Side-chain changes in a nanobody designed against an HdeA/HdeB family protein

The target was an HdeA/HdeB family protein from Roseivivax, possibly a single domain of it. The site was a mostly helical surface combining acidic and hydrophobic side chains, and the binder was a 126-residue nanobody. Nothing was tested in the laboratory: all structures and effects on binding are computed predictions.

Target sequence: MKTIWIATAACLGLAAPALAQSGADECGLQAEIVMRVVEARQDGADAERALTDVVQGLSGEGEKYAETVPLMAEWIYSLDRDVLGPAIGEAWATQCAQM

Starting nanobody: EVQLQASGGGLVQAGGSLRLSCAASGRTSSILAMAWFRQAPGKEREFVTAIMMRISYTSYTDSVKGRFTISRDNAKNTVYLEMNSLKPEDTAVYYCATITGPPGPGLRDIRAYQYWGQGTQVTVSS

Computed backbone of the complex, before any changes:
Amino acid sequence: MKTIWIATAACLGLAAPALAQSGADECGLQAEIVMRVVEARQDGADAERALTDVVQGLSGEGEKYAETVPLMAEWIYSLDRDVLGPAIGEAWATQCAQM
Amino acid sequence: EVQLQASGGGLVQAGGSLRLSCAASGRTSSILAMAWFRQAPGKEREFVTAIMMRISYTSYTDSVKGRFTISRDNAKNTVYLEMNSLKPEDTAVYYCATITGPPGPGLRDIRAYQYWGQGTQVTVSS
């Protein structure tokens, strides 16, 4: 009499590998920065305050985008407030990647 | 849908001044920024200066800082370029341009601009 117990927890293969953010890192970083402008507006800042605060918060690789933030602020503050959300950052990244 | 009319170019001696104007018409409420670019003979069109239409922000290429001033009159949908201390190297056709859509590569990148004026010639003699 022999009973072999097989552990049934074969994990299906790993979740899709976490892809390194390679060539999309610049567009992704810019999208993160534009979302800081969105959040500043949602928190009640006017466009010039958002510009100032977001630029002052840039660090590392983000610092090279300091001259892009004014354009982000101009754009974000031209939108209706009810369209503000994560889709804004996605729209930026899509536009960026097409260049 | 946006039309731009540039004017004010001409011939001036080195050290002189000119004032350029760029009037926008059409869907002007969609304009985020207006800029001046210039193209000297045999060279590529290059960024000179830009101004945001709502927030208080301007940008200048290094070679014109302190000599050129961009300003706007939103009631007239017009931007101005005051050019002082002109040098022969400033000789070029000056084009105004606008950003109207979601911005892409940035304020100084020519690919960000959707609508262009016909240009106005500036000639600076020595």

Residues are numbered sequentially along each chain, not by an antibody scheme. In the starting model, the binder's CDR1 lay against target E74 and W75, CDR2 against A47, E48, P70, L71 and E74, and CDR3 against L71, W75, W92 and M99. Each candidate was made from the best design so far and compared with it. All changes were in the binder.

1. M52T replaced a CDR2 methionine that rested against target P70, L71 and E74. The candidate ranked higher and became the best design so far. T52 touched only E74, now with a hydrogen bond. Binder R54 lost its salt bridge to E74 but reached target Y77. A short, polar side chain probably suited the neighboring carboxylate better than a long, nonpolar one.

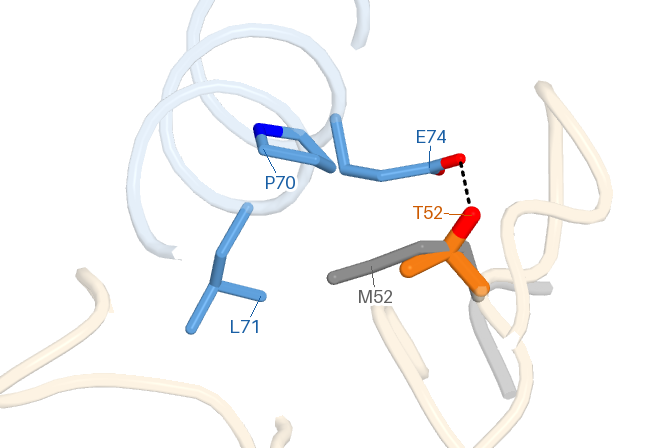
M52T beside target P70, L71 and E74, with the old side chain in gray, the new one in orange and target residues in blue. Here and below, any dashes link polar atoms that lie close in one sampled model; the discussion ignores those that don't recur across predictions.

2. T52V altered the threonine that hydrogen-bonded to target E74. It scored below the best design so far. Valine still touched E74, but the hydrogen bond disappeared, as did binder R54's contacts with target Y77. Because the two side chains have nearly the same shape, the result suggested that the hydroxyl mattered.

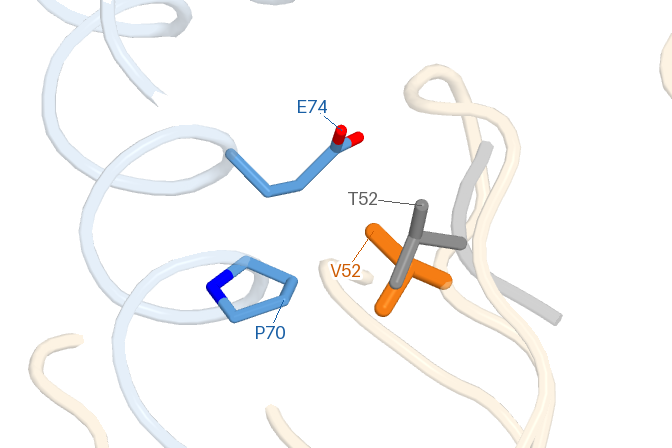
T52V with target P70 and E74.

3. L32Y/M53Y changed a CDR1 leucine lying on target E74 and W75 and a CDR2 methionine that only grazed E74. The pair ranked far lower. Y32 kept both partners and Y53 made a backbone hydrogen bond to E74, while binder R54 lost its bond to the backbone of target Y77. Crowding was possible, but this candidate could not show which tyrosine was responsible.

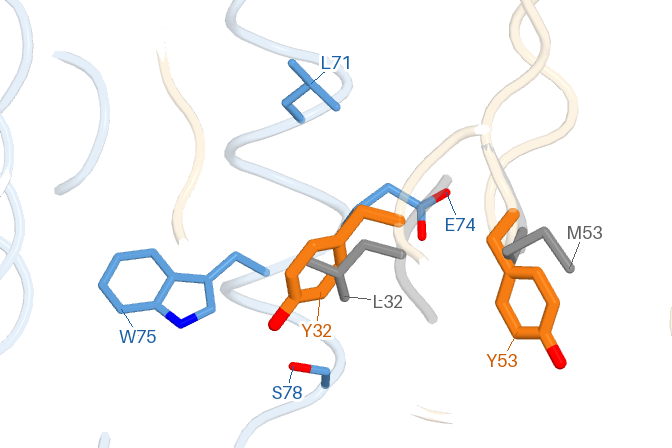
L32Y/M53Y with target L71, E74, W75 and S78.

4. P103L/G106S changed two CDR3 residues: a proline set against target L71, W75 and W92, and a glycine at the fringe of L71. The result was a lower rank. L103 retained the tryptophans but left L71, and S106 remained peripheral. Replacing proline and glycine together may have altered the loop's preferred shape, although their effects could not be separated.

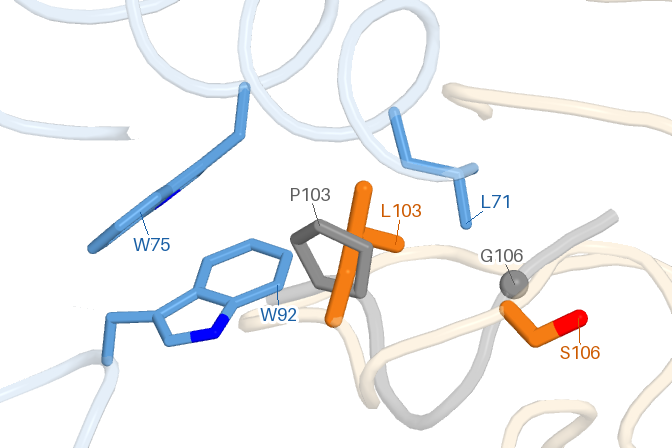
P103L/G106S with target L71, W75 and W92.

5. Y57V replaced the CDR2 tyrosine that leaned on target P70. This candidate scored below the best design so far. Valine also touched P70, and no other contacts shifted, so they did not explain the decline. An aromatic ring may cover proline better than a small branched group.

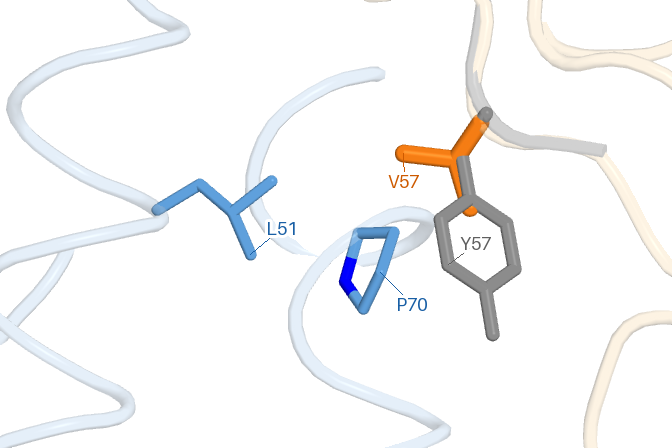
Y57V with target L51 and P70, the old binder laid onto the new pose.

6. P103F exchanged the proline contacting target L71, W75 and W92 for phenylalanine. The rank was essentially unchanged, and proline was kept. F103 stayed on W92 but traded L71 and W75 for Q95 and M99, while binder P105 lost M99. The gains and losses apparently balanced.

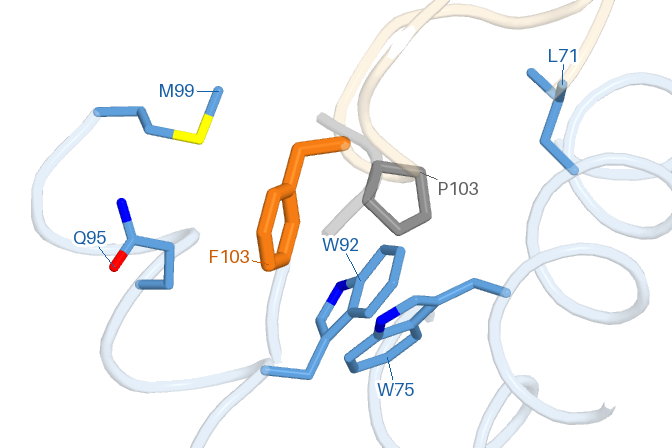
P103F with target L71, W75, W92, Q95 and M99.

7. M53A/G101N changed the methionine at the edge of target E74 and a CDR3 glycine with no stable target contact. The candidate scored above the best design so far and replaced it. A53 made a backbone hydrogen bond to E74, while N101 still had no lasting partner. Binder S56 regained a backbone bond to target E48 and binder I55 shifted from L51 to A73, although T52 lost its hydrogen bond. A smaller residue 53 may have let CDR2 settle, but neither change was tested alone.

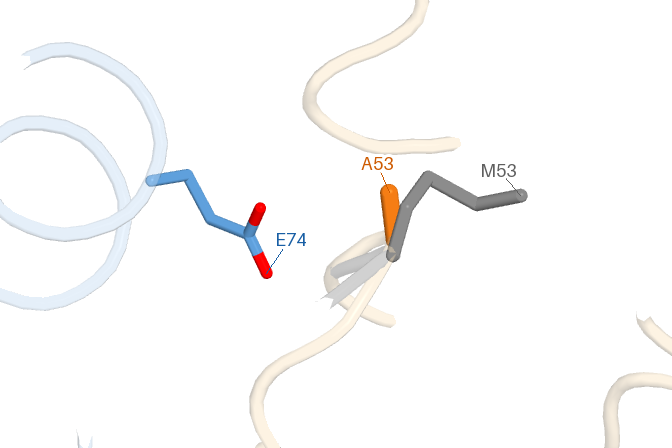
M53A with target E74.

8. S59N replaced a CDR2 serine that hydrogen-bonded to target E67. The two designs ranked about equally, so serine stayed. Asparagine bonded to the same glutamate, suggesting that either small donor could serve.

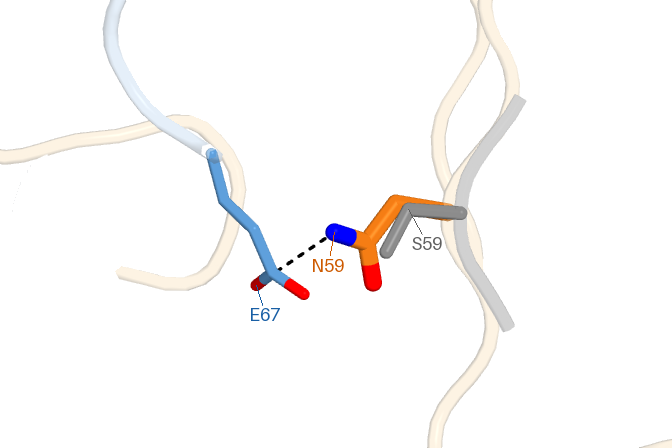
S59N with target E67.

9. L107Y substituted a CDR3 leucine that sat against target L71. The ranking hardly moved, and the change was not adopted. Y107 preserved the contact and added a hydrogen bond to the backbone of L71. That bond may only have repaid the cost of removing water from the polar groups.

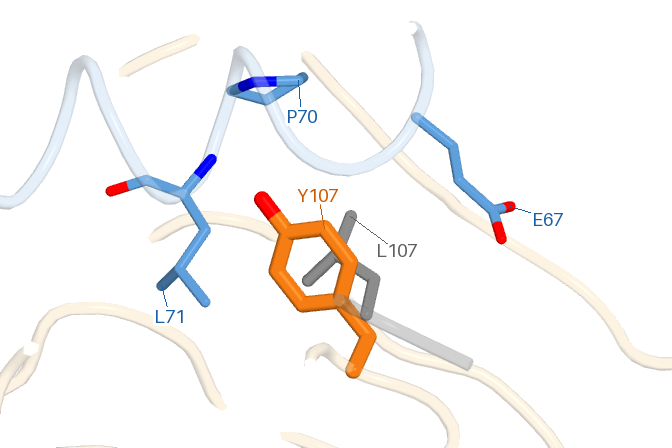
L107Y with target E67, P70 and L71.

10. L32P changed the CDR1 leucine lying on target E74 and W75. It scored far below the best design so far. Proline held E74 but lost W75, and new contacts from binder R54 and Y57 did not compensate. The likely costs were lost cover on the tryptophan and proline's constraint on the loop backbone.

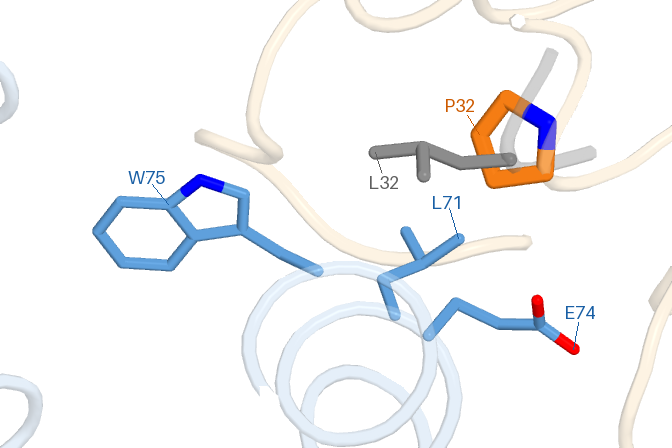
L32P with target L71, E74 and W75.

11. T52D/Y57G replaced the CDR2 residues touching target E74 and P70, respectively. The candidate ranked far lower. Its position on the target was too uncertain for contacts to be assigned. Aspartate could have repelled E74, and glycine left no side chain to cover P70, but their shares of the loss were unknown.

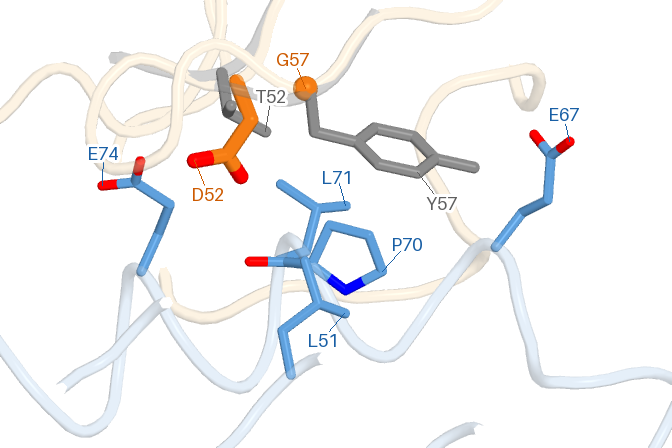
T52D/Y57G laid onto the earlier design's pose, with target L51, E67, P70, L71 and E74.

12. T52G/G104P changed the threonine against target E74 and a CDR3 glycine that brushed Q30, T68, W92 and M99. Together they scored far below the best design so far. G52 scarcely reached E74, and P104 made only faint contact with L71 and W92. Lost packing in CDR2, a stiffened CDR3 or both could have been responsible.

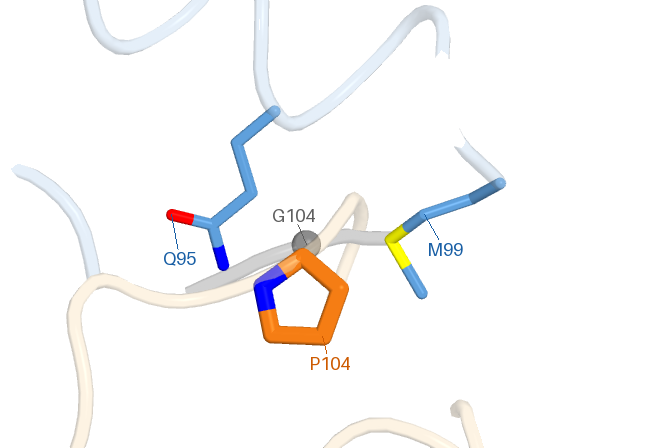
G104P with target Q95 and M99.

13. Y57R put arginine in place of the tyrosine on target P70. A lower rank followed. R57 touched L51 and P70 but formed no salt bridge with the nearby E67, and binder S56 lost its backbone bond to target E48. A flexible, charged chain seemed a poor substitute for the ring on this nonpolar patch.

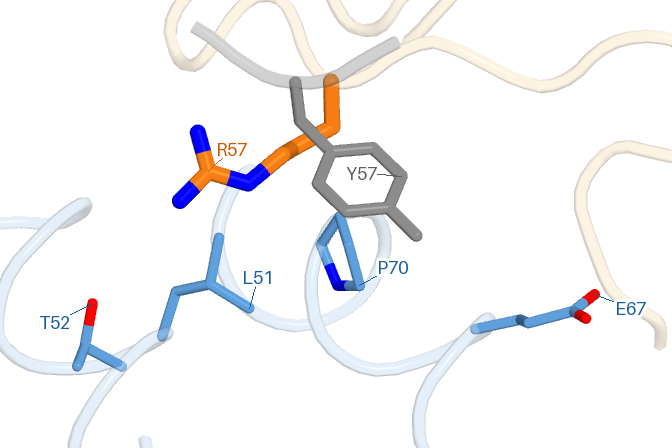
Y57R with the target's L51, T52, E67 and P70.

14. I55H/Y57F changed the same tyrosine on P70 and a CDR2 isoleucine that contacted target A47, E48, A73 and E74, with a backbone bond to E74. This pair ranked far lower. H55 kept A47 and the backbone bond, added a hydrogen bond to E74 and reached Y77, but left E48 and A73. F57 spread over A47, E48, L51 and P70, while binder S56 and L107 lost their contacts with E48 and L71. Either a polar residue 55 or the missing hydroxyl at 57 might have disturbed the fit.

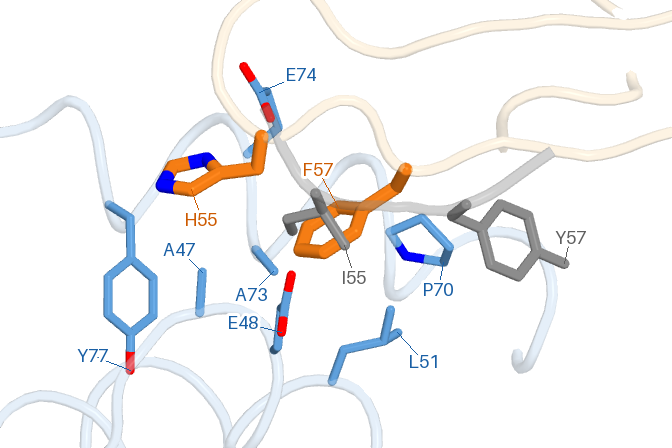
I55H/Y57F with target A47, E48, L51, P70, A73, E74 and Y77.

15. P102Q replaced a CDR3 proline that rested on target W75 and made a backbone hydrogen bond to Q95. The candidate scored level with the best design so far and was not kept. Glutamine only skimmed W75 and the bond was gone, implying that these contacts contributed little.

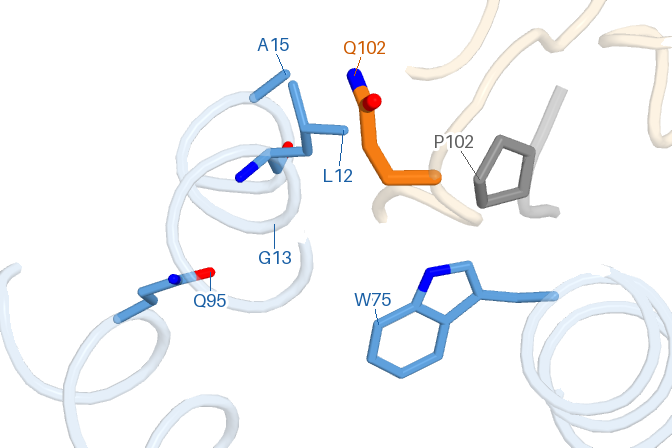
P102Q with target L12, G13, A15, W75 and Q95.

16. L32Y, now alone, replaced the leucine on target E74 and W75. It ranked about the same, and leucine was retained. Y32 held both contacts and added a hydrogen bond to target S78. This tolerance pointed to M53Y, or the combination, as the problem in candidate 3, although the parent design differed.

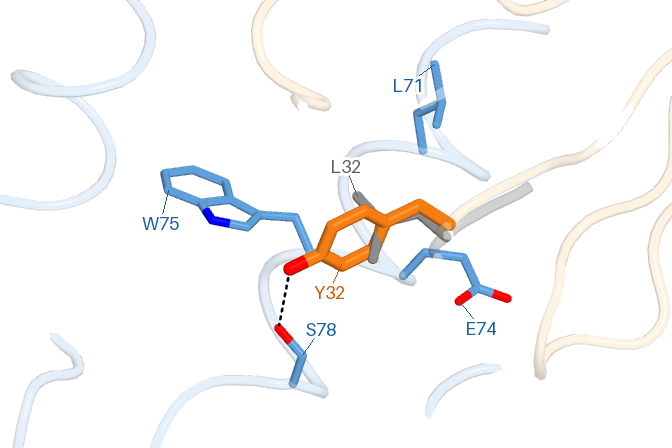
L32Y with target L71, E74, W75 and S78.

17. Y57L exchanged the tyrosine on target P70 for leucine. It scored far below the best design so far. L57 still touched P70, but binder I55, S56 and P105 lost target A73, E48 and M99, respectively. As with valine, hydrophobicity alone seemed insufficient, and tyrosine's ring or hydroxyl may have helped position the binder.

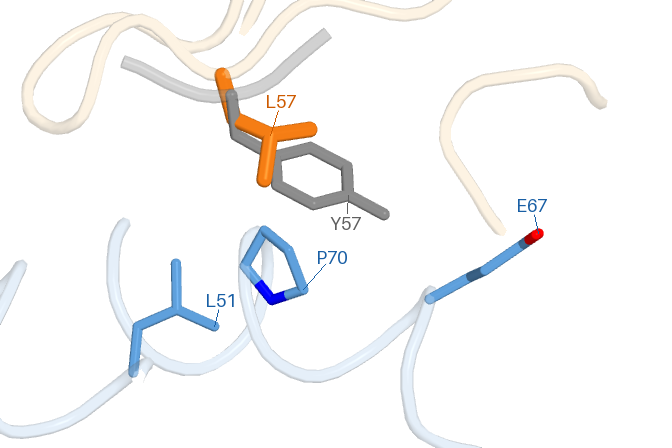
Y57L with target L51, E67 and P70.

18. T52G by itself removed the side chain lying against target E74. The candidate ranked lower. Glycine made only marginal contact with E74, suggesting that threonine's bulk helped even without its hydrogen bond. The decline was smaller than in candidate 12, which had the same parent, so G104P probably added a penalty there.

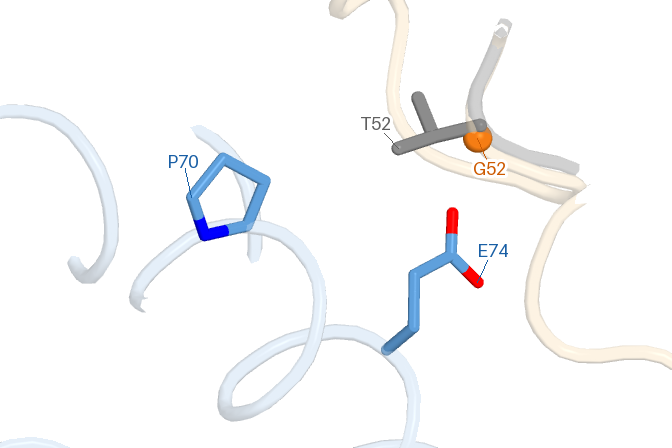
T52G with target P70 and E74.

19. P103L alone replaced the proline, which by then contacted target L71 and W92. It scored above the best design so far and was carried forward. L103 lay against W92, Q95, C96 and M99, while binder Y57 gained target L51, L107 gained P70 and P105 lost M99. Leucine probably fitted this largely nonpolar patch better than proline or the bulkier phenylalanine. The decline in candidate 4 may therefore have come from G106S or from the earlier parent design.

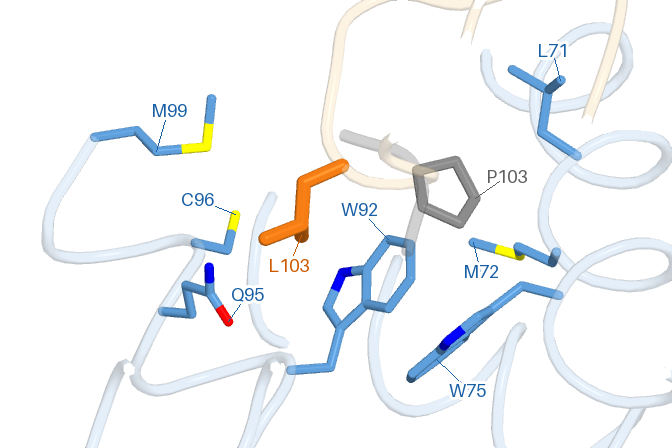
P103L with target L71, M72, W75, W92, Q95, C96 and M99.

Candidate 19 was the best design overall. It carried M52T/M53A/G101N/P103L, ranked far higher than the starting nanobody and had a confidently predicted interface.

Final nanobody: EVQLQASGGGLVQAGGSLRLSCAASGRTSSILAMAWFRQAPGKEREFVTAITARISYTSYTDSVKGRFTISRDNAKNTVYLEMNSLKPEDTAVYYCATITNPLGPGLRDIRAYQYWGQGTQVTVSS

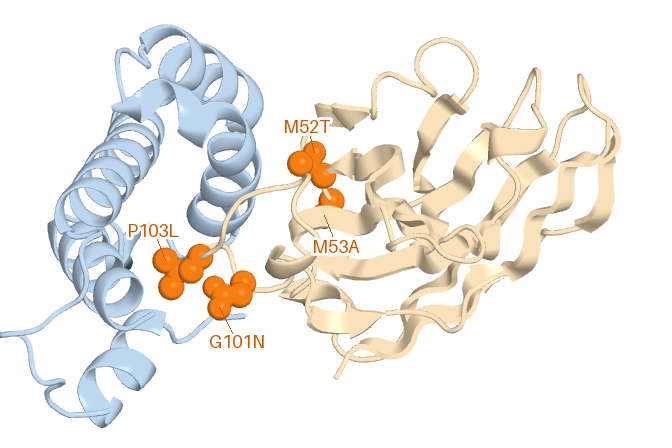
The final complex, with the target in pale blue, the binder in pale orange and side chains that differ from the start as orange spheres.

The predictions favored a CDR2 fitted closely around target E74, which in the final model bonded to the backbone of binder residues 53 to 55 and formed a salt bridge with R54. They favored small, polar threonine at 52 and supported alanine at 53, though only alongside N101. Nonpolar I55 covered target A47 and A73, and the backbone of S56 bonded to E48. Tyrosine was preferred at 57, where it lay on target L51 and P70 and hydrogen-bonded to E67.

On the hydrophobic side of the site, the predictions favored leucine at binder position 103 against target W92, C96 and M99. They accepted leucine or tyrosine both at 32, over W75, and at 107, over L71. Binder I99 on L71 and R108, salt-bridged to E67, also contributed contacts but were never varied. Positions 59 and 102 tolerated the polar replacements tried.

The changes to avoid, on these predictions, were proline at 32, valine or glycine at 52, and valine, leucine or arginine at 57. M53Y, I55H, T52D, Y57F, Y57G, G104P and G106S were suspect, but were tested only in pairs. An extra hydrogen bond did not by itself raise a design's rank; side-chain size and fit appeared to matter at least as much.